# Side-chain edits in a nanobody designed against a DUF385 protein

The target is a DUF385 domain-containing protein from *Nocardia stercoris*.

Target sequence: MRIQRAANWVVTRLLRSPLAGGPGRSLILLHVVGRKSGKKYDVPVAYVRDGDELVIGSPFGWMRNLRTGEPLAVHYLGRPHTADVVVHTAADAVAADYTVICRGNKQFASFNNIRLDATGNPDTGDLRAAWELGARSARLRIR

Starting nanobody, numbered sequentially along the chain: DVQLVESGGGLVQPGGSLRLSCAASESLARIYALAWYRQGPGEQRELVAVIFSFGITIYADSVKGRFTISRDNAKNMVYLLMSNLRPEDTAVYYCNRGDDSPWGQGTQVTVSS

Backbone model:
Amino acid sequence: MRIQRAANWVVTRLLRSPLAGGPGRSLILLHVVGRKSGKKYDVPVAYVRDGDELVIGSPFGWMRNLRTGEPLAVHYLGRPHTADVVVHTAADAVAADYTVICRGNKQFASFNNIRLDATGNPDTGDLRAAWELGARSARLRIR
Amino acid sequence: DVQLVESGGGLVQPGGSLRLSCAASESLARIYALAWYRQGPGEQRELVAVIFSFGITIYADSVKGRFTISRDNAKNMVYLLMSNLRPEDTAVYYCNRGDDSPWGQGTQVTVSS
């Protein structure tokens, strides 16, 4: 896993912040347990809210440690919580989630090479290309 | 492995500006996070700024409001725009993935009157 040192720096700032306001308002810290290693590590990710759910997406391997129906420990708005998780891996489901994320976070779209049209909708071809390169998504419901 | 090459350092007067560049050998979309670090004379290397693949940037308190990290996926470049430079910003600047990757040669920034 190639994210731990940068993640540690972010974890320190999030855990020290009494409020996850400003840039941290759309950032959640996931306390992931490696499926093979059993090791615990902290993964900061951006989310977009969709009703009662927080929508996240990533092409990186840590996503494979999340499972639908397995509760996930998180720090949300600077406080520890447990989240219920639904993981999406099928292309259509991932595209739907990424559409929500890209509409709510233009930087996310840009950083993932996903073009947006004039109304803010992501290009469907770019969504498919992202999925082919490993993009997956999850929906979190904070308890 | 992704190779990262720093450039853009130089000598600048206090209050000046400088843009550092970090060229990546692979697509930035395959890099979760990329950060700028600096090491001043006789000091430990310290984190300056981080840019994440999910569109979030974070800064050390000492540079917040003066430095801007950004990236250009088409060019596979990450930048550090440094404004209102001060003598204490004098350091060798490095870009790194923050994942125990080897450090590059860095690029020297010298702020002096």

Binding was never measured, and all structures and outcomes described here are computed predictions.

## Design 1: Arg30→Tyr, Ser53→Tyr and Ile56→Phe

With Arg30→Tyr, Ser53→Tyr and Ile56→Phe, the binder is predicted to bind far more avidly than the starting nanobody. In CDR2, Ser53 lies against target Phe60 and forms a backbone hydrogen bond to target Asn112. Tyrosine keeps both, adds the target's Ser58, Pro59 and Phe108, and hydrogen-bonds to its Gly57 backbone.

Phe56 turns isoleucine's marginal contacts with target Ser26, Leu27 and Ala46 into closer ones and adds Pro23. In CDR1, Tyr30 rests on target Leu133, whereas arginine only grazes Phe60. The rings probably bury more nonpolar surface, although their contributions cannot be separated here. This becomes the working design.

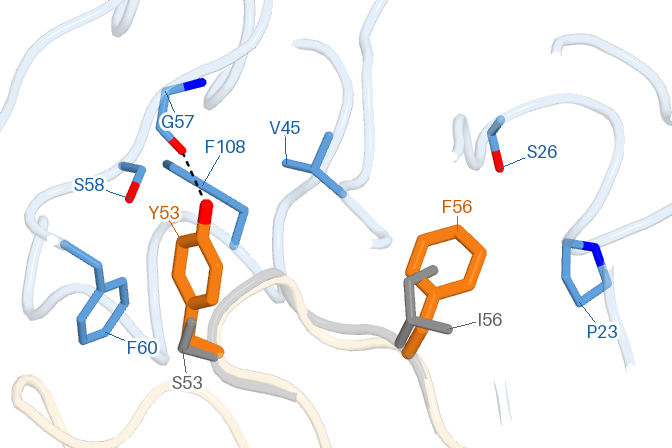
Ser53→Tyr and Ile56→Phe near target Ser26, Gly57, Phe60 and Phe108, with old side chains gray, new ones orange and target residues blue. These views use one predicted model apiece and draw its polar contacts as dashes; a bond that most other predictions lack is treated as absent in the text.

## Design 2: Phe54→Ile

For the binder carrying Phe54→Ile, predicted association is strongly disfavored relative to the working design. In CDR2, Phe54 sits among the target's Leu27, Pro44, Val45, Ala46 and Phe108, with a backbone hydrogen bond to its Asn105. The variant cannot be placed reliably. Isoleucine is also hydrophobic, so this site probably requires the reach and flat shape of a ring. Phe54 stays.

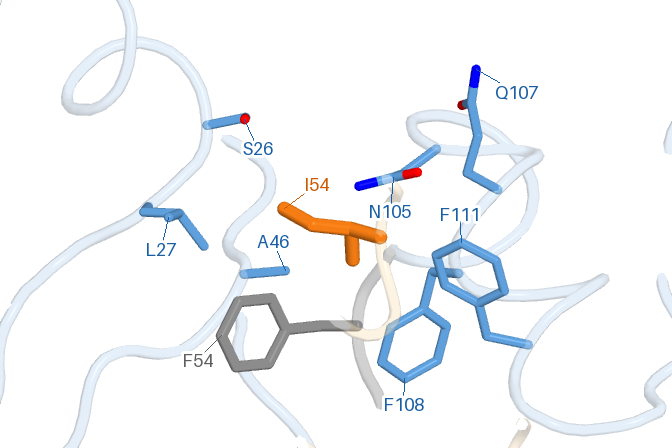
Phe54→Ile near target Leu27, Ala46, Asn105 and Phe108.

## Design 3: Ile58→Met

In the predictions, Ile58→Met appears to boost binding. This CDR2 isoleucine contacts only target Trp9, while methionine also reaches Val10, Arg13 and Leu14 on the same helix. A longer, unbranched side chain can plausibly follow the helical surface and cover more of it. Met58 joins the working design.

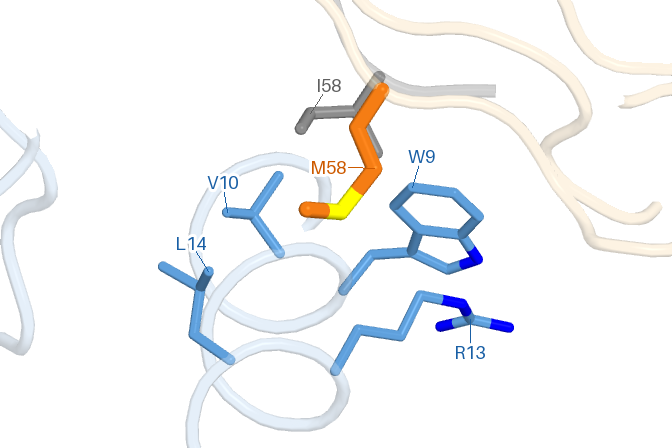
Ile58→Met beside target Trp9, Val10, Arg13 and Leu14.

## Design 4: Tyr30→Asp, Tyr32→Lys and Phe52→His

With Tyr30→Asp, Tyr32→Lys and Phe52→His, the binder is expected to bind much less avidly, and the edits are dropped. No dependable complex emerges. In the working design, Tyr30 meets target Leu133 and the CDR2 residue Phe52 meets target Val10 and Pro44. Tyr32, in CDR1, lies against target Val43 and Phe60 and hydrogen-bonds to the Pro44 backbone. Charged or polar replacements probably suit these nonpolar partners poorly, but no single edit can be blamed.

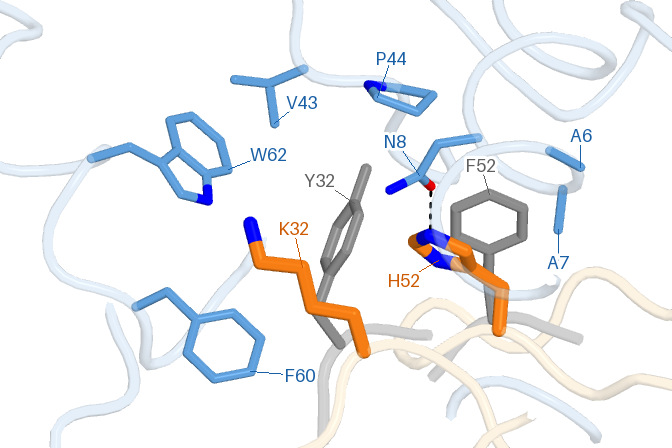
Phe52→His and Tyr32→Lys near target Ala7, Val43, Pro44 and Phe60.

## Design 5: Tyr53→Leu

For the binder carrying Tyr53→Leu, computed association falls far below that of the working design. Its position on the target becomes uncertain. Leucine has neither the hydroxyl that bonds to target Gly57 nor the ring that contacts target Phe60 and Phe108, which suggests that hydrophobicity alone is insufficient. Tyr53 is retained.

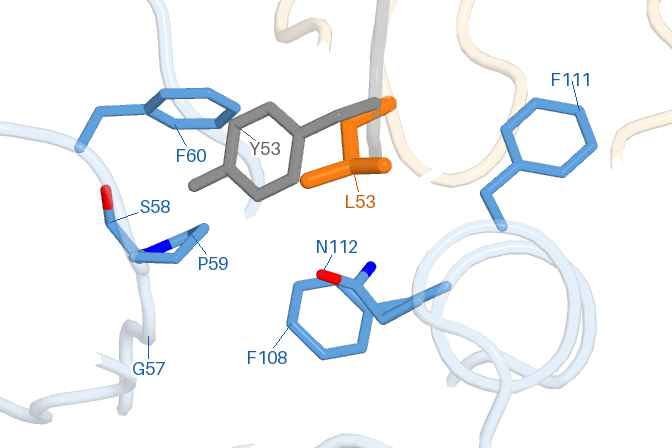
Tyr53→Leu, laid onto the earlier design's pose, near target Gly57, Phe60 and Phe108.

## Design 6: Tyr53→Ser and Asp99→Glu

Together, Tyr53→Ser and Asp99→Glu appear to compromise predicted binding severely, and neither is kept. The model finds no convincing arrangement of the partners. In CDR3, Asp99 contacts target Arg2 and forms a backbone hydrogen bond to target Arg5. Glutamate preserves the charge, so losing the tyrosine is the likelier cause, though the pair does not isolate it.

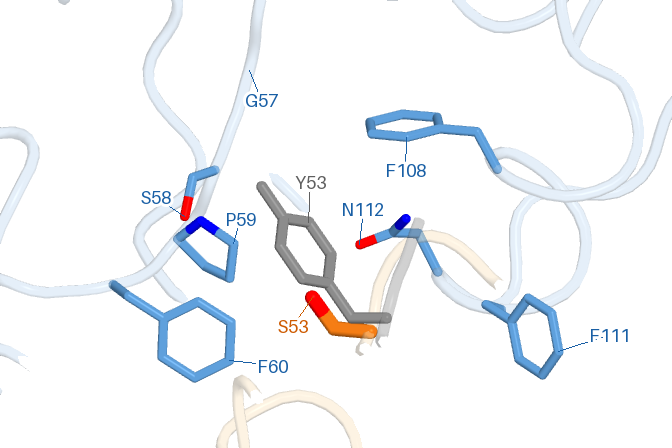
Tyr53→Ser near target Gly57, Pro59, Phe60 and Phe108.

## Design 7: Ile31→Val, Tyr32→Ile and Tyr53→Phe

With Ile31→Val, Tyr32→Ile and Tyr53→Phe, the binder may well bind far less avidly, according to the model. The binding geometry is unresolved, and the edits are discarded. Ile31 in CDR1 only brushes target Phe60, but the tyrosine edits remove the hydroxyls that bond to the backbone of target Pro44 and Gly57. Because the ring at binder position 32 also disappears, the result cannot show whether phenylalanine alone would serve at 53.

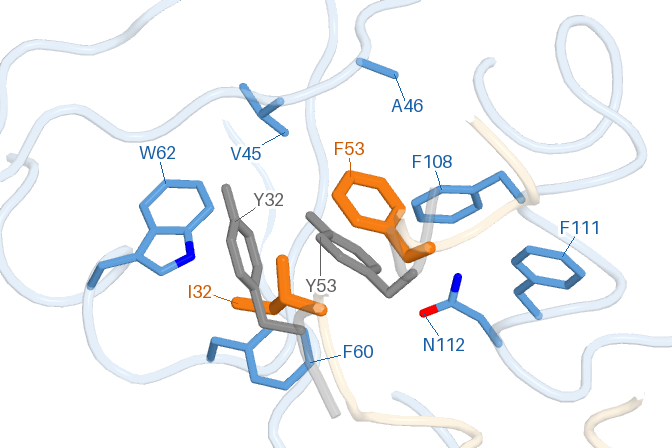
Tyr53→Phe and Tyr32→Ile, laid onto the earlier design's pose, near target Phe60, Trp62 and Phe108.

## Design 8: Tyr32→Val

For the binder carrying Tyr32→Val, modelled association is heavily disfavored. This edit alone leaves the complex ill defined. Valine is probably too short to span target Val43 and Phe60, and its side chain cannot hydrogen-bond to target Pro44. The working design keeps Tyr32.

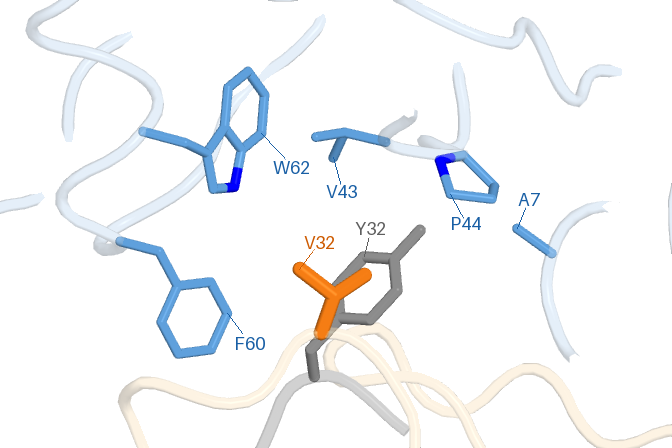
Tyr32→Val near target Val43, Pro44 and Phe60.

## Design 9: Tyr53→Val, Gly98→Leu and Asp99→Glu

The combination of Tyr53→Val, Gly98→Leu and Asp99→Glu appears to weaken predicted binding greatly and is set aside. No trustworthy placement is obtained. In the working design, Gly98 in CDR3 shares a backbone hydrogen bond with target Arg5, beside the Asp99 contact with target Arg2. The edits could disturb that loop, but removing the large Tyr53 side chain may be explanation enough.

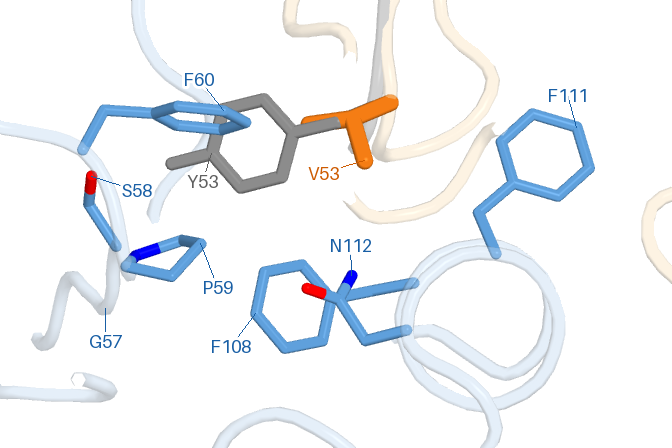
Tyr53→Val, laid onto the earlier design's pose, near target Gly57, Phe60 and Phe108.

## Design 10: Val50→Ala

With Val50→Ala, the binder is predicted to bind about as before. This CDR2 valine rests on target Trp9, whereas alanine only skims target Ala6. Nearby, the binder's Phe52 exchanges target Pro44 for Ala6, its Tyr53 gains target Pro59, and its Met58 loses target Leu14. These shifts may roughly cancel. The working design retains valine.

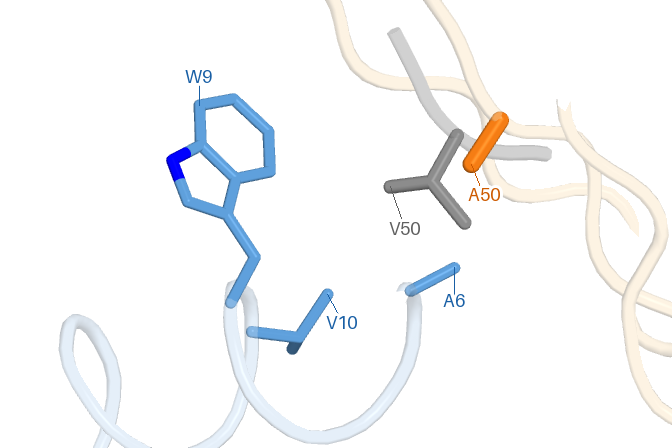
Val50→Ala beside target Ala6, Trp9 and Val10.

## Design 11: Tyr32→Trp

For the binder carrying Tyr32→Trp, predicted association is much less favorable, so tyrosine stays. Tryptophan maintains contact with target Val43 and Phe60 and adds Ile3 and Trp62, but the hydrogen bond to target Pro44 disappears. The binder's Tyr53 also loses its backbone bond to target Asn112, while gaining contact with Pro59. Extra aromatic surface seemingly cannot replace well-positioned hydrogen bonds.

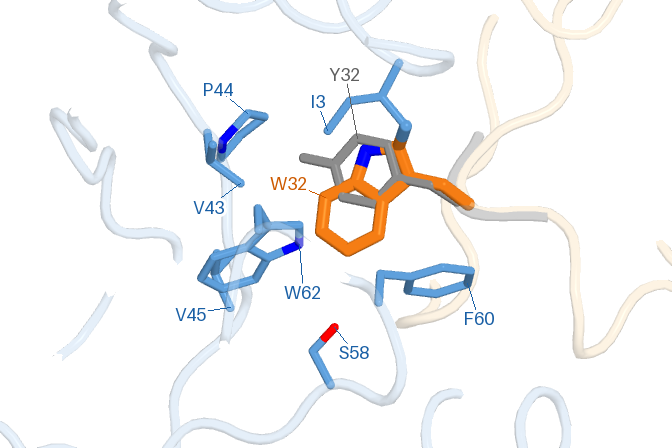
Tyr32→Trp among target Ile3, Val43, Pro44, Phe60 and Trp62.

## Design 12: Tyr30→Arg and Tyr53→Ser

Restoring two starting residues, through Tyr30→Arg and Tyr53→Ser, appears to reduce computed binding sharply. Arg30 only grazes target Phe60 and Leu133. Ser53 contacts target Phe60 alone, without tyrosine's other partners or either hydrogen bond. The binder's Phe56 and Met58 evidently cannot compensate, and both reversions are rejected.

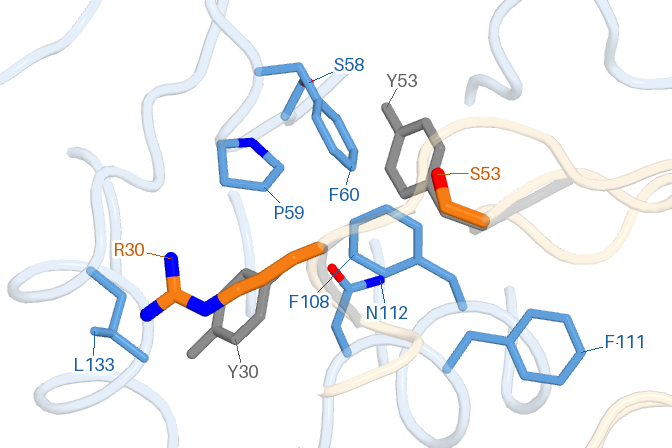
Tyr53→Ser and Tyr30→Arg near target Phe60, Phe108, Asn112 and Leu133.

## Design 13: Tyr32→Ile and Val50→Ile

With Tyr32→Ile and Val50→Ile, the binder is expected to hold the target far more weakly, and the pair is not adopted. The docked arrangement is unreliable. Isoleucine at binder position 50 adds bulk beside target Trp9, with unknown effect. At position 32 it removes the ring and the hydroxyl that bonds to target Pro44, the likelier problem given the result for Tyr32→Val.

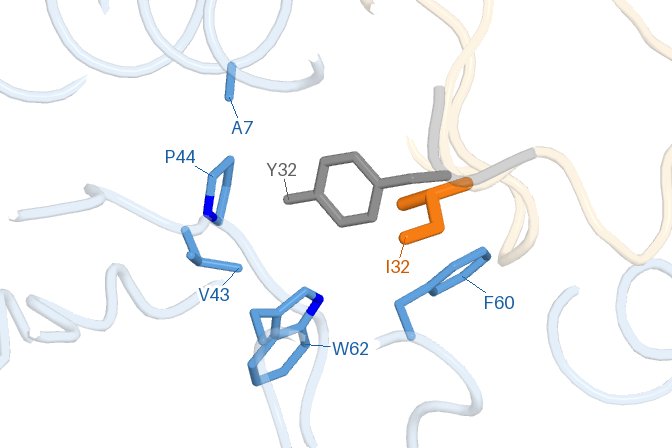
Tyr32→Ile, laid onto the earlier design's pose, near target Val43, Pro44 and Phe60.

## Design 14: Ile51→Val

For the binder carrying Ile51→Val, modelled association is on par with the working design. Both side chains contact target Phe111 from CDR2, and the binder's Tyr53 picks up target Pro59. Isoleucine's extra carbon seems dispensable, but with no clear gain Ile51 remains.

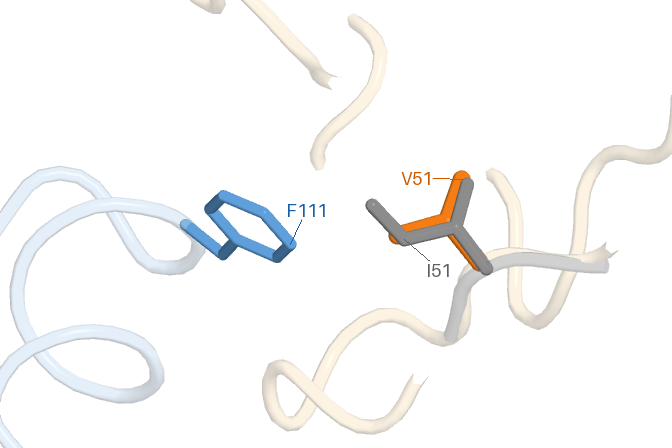
Ile51→Val beside target Phe111.

## Design 15: Tyr53→Gln

In the model, Tyr53→Gln appears to compromise binding profoundly. The variant has no well-defined position on the target. Glutamine can form hydrogen bonds, but its flexible, polar side chain probably cannot both reach target Gly57 and cover Phe60 and Phe108. Tyrosine is again retained.

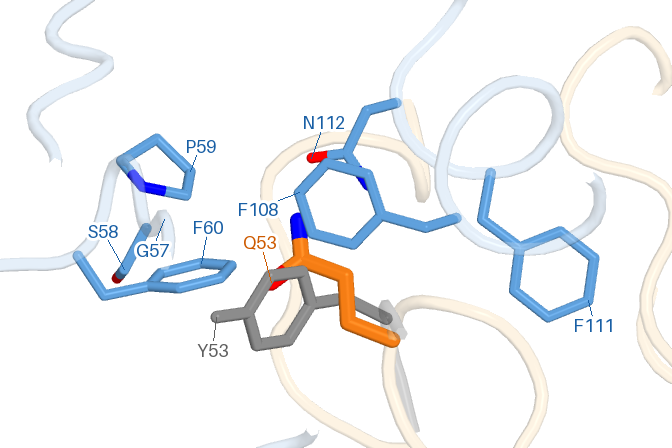
Tyr53→Gln, laid onto the earlier design's pose, near target Gly57, Phe60 and Phe108.

## Design 16: Tyr53→Arg and Asp99→Met

With Tyr53→Arg and Asp99→Met, the binder is predicted to bind less avidly, and neither edit is kept. It adopts a different pose, in which Arg53 makes no consistent target contact and Met99 shares a backbone hydrogen bond with target Glu132, away from Arg2 and Arg5. The decline is milder than for other Tyr53 replacements, but it describes another binding mode and does not show that arginine fits the original site.

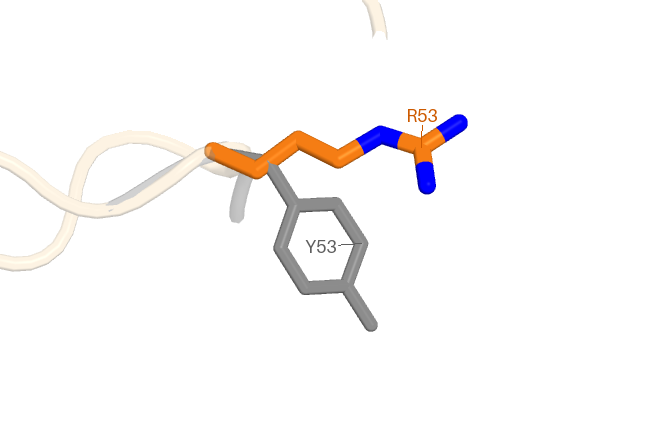
Tyr53→Arg, with the old binder laid onto the new pose and no target residue close enough to be drawn.

## Design 17: Tyr30→Met and Tyr59→Leu

For the binder carrying Tyr30→Met and Tyr59→Leu, predicted association is favored over the working design. Met30 lies against target Pro59 instead of Leu133, a reasonable partner for a flexible, nonpolar side chain. At binder position 59 in CDR2, tyrosine and leucine both make only glancing contact with target Trp9. The contacts do not establish which edit helps, and both enter the working design.

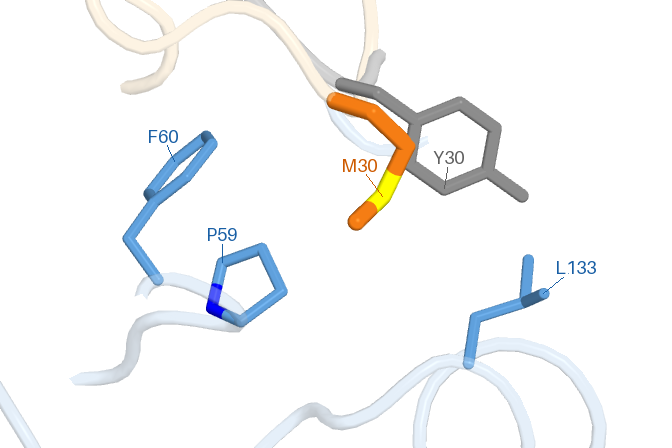
Tyr30→Met near target Pro59, Phe60 and Leu133.

## Design 18: Gly98→Glu

In the predictions, Gly98→Glu appears to be neutral. Glycine's backbone bond with target Arg5 gives way to glutamate contacts and hydrogen bonds with the backbone of target Arg5 and Ala6. The binder's Tyr37 and Trp103 also engage that arginine, while its Ala29 loses target Asn112. The cost of partly burying a charge may offset the added contacts. Gly98 is kept.

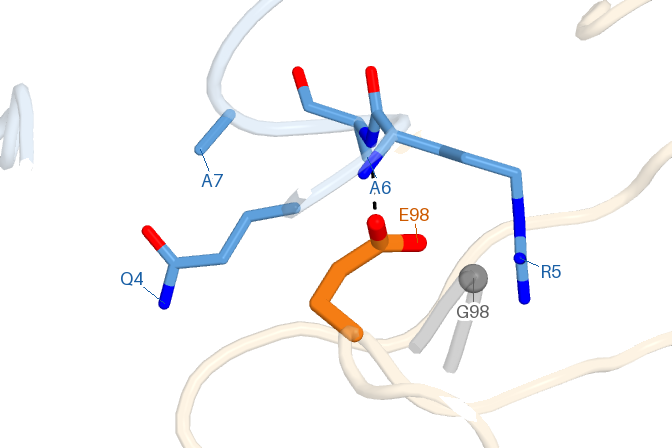
Gly98→Glu beside target Gln4, Arg5, Ala6 and Ala7.

## The final design and the target's preferences

The best design overall is Design 17, which carries Arg30→Met, Ser53→Tyr, Ile56→Phe, Ile58→Met and Tyr59→Leu. Its interface is confidently modelled, and it is predicted to bind far better than the starting nanobody.

Final sequence: DVQLVESGGGLVQPGGSLRLSCAASESLAMIYALAWYRQGPGEQRELVAVIFYFGFTMLADSVKGRFTISRDNAKNMVYLLMSNLRPEDTAVYYCNRGDDSPWGQGTQVTVSS

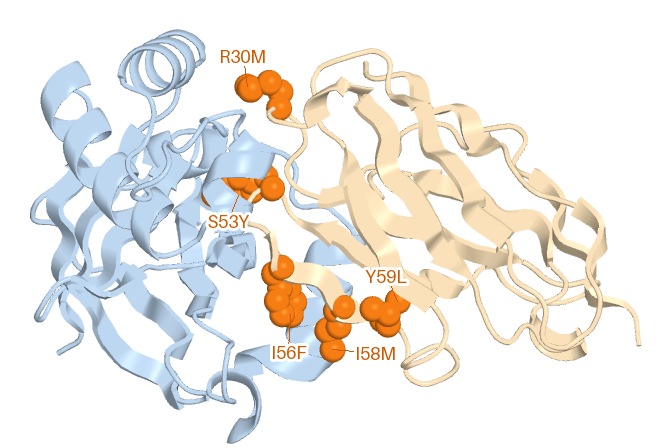
The final complex, with the target pale blue, the binder pale orange and side chains that differ from the start shown as orange spheres.

The predictions favor an interface carried by three aromatic binder residues. Tyr32 and Tyr53 each combine ring contacts around target Phe60 with a hydrogen bond to the target backbone, at Pro44 and Gly57 respectively. Phe54 occupies the hydrophobic site between target Leu27 and Phe108.

Around this core, the model favors methionine at binder position 58, along the helix bearing target Trp9. Phe56 near target Leu27, Met30 against target Pro59, and Leu59 are supported only in combination with other edits. Binder Phe52 contacts target Val10 and Pro44, and framework residues Arg71 and Asn73 hydrogen-bond to the target's Phe111 backbone, but their individual importance is untested. Binder positions 50 and 51 tolerate smaller nonpolar side chains, and 98 accepts glutamate, all without predicted gain.

The predictions argue against trading the three core rings for aliphatic side chains, placing small or polar residues at binder position 53, or enlarging Tyr32 to tryptophan at the expense of its hydrogen bond.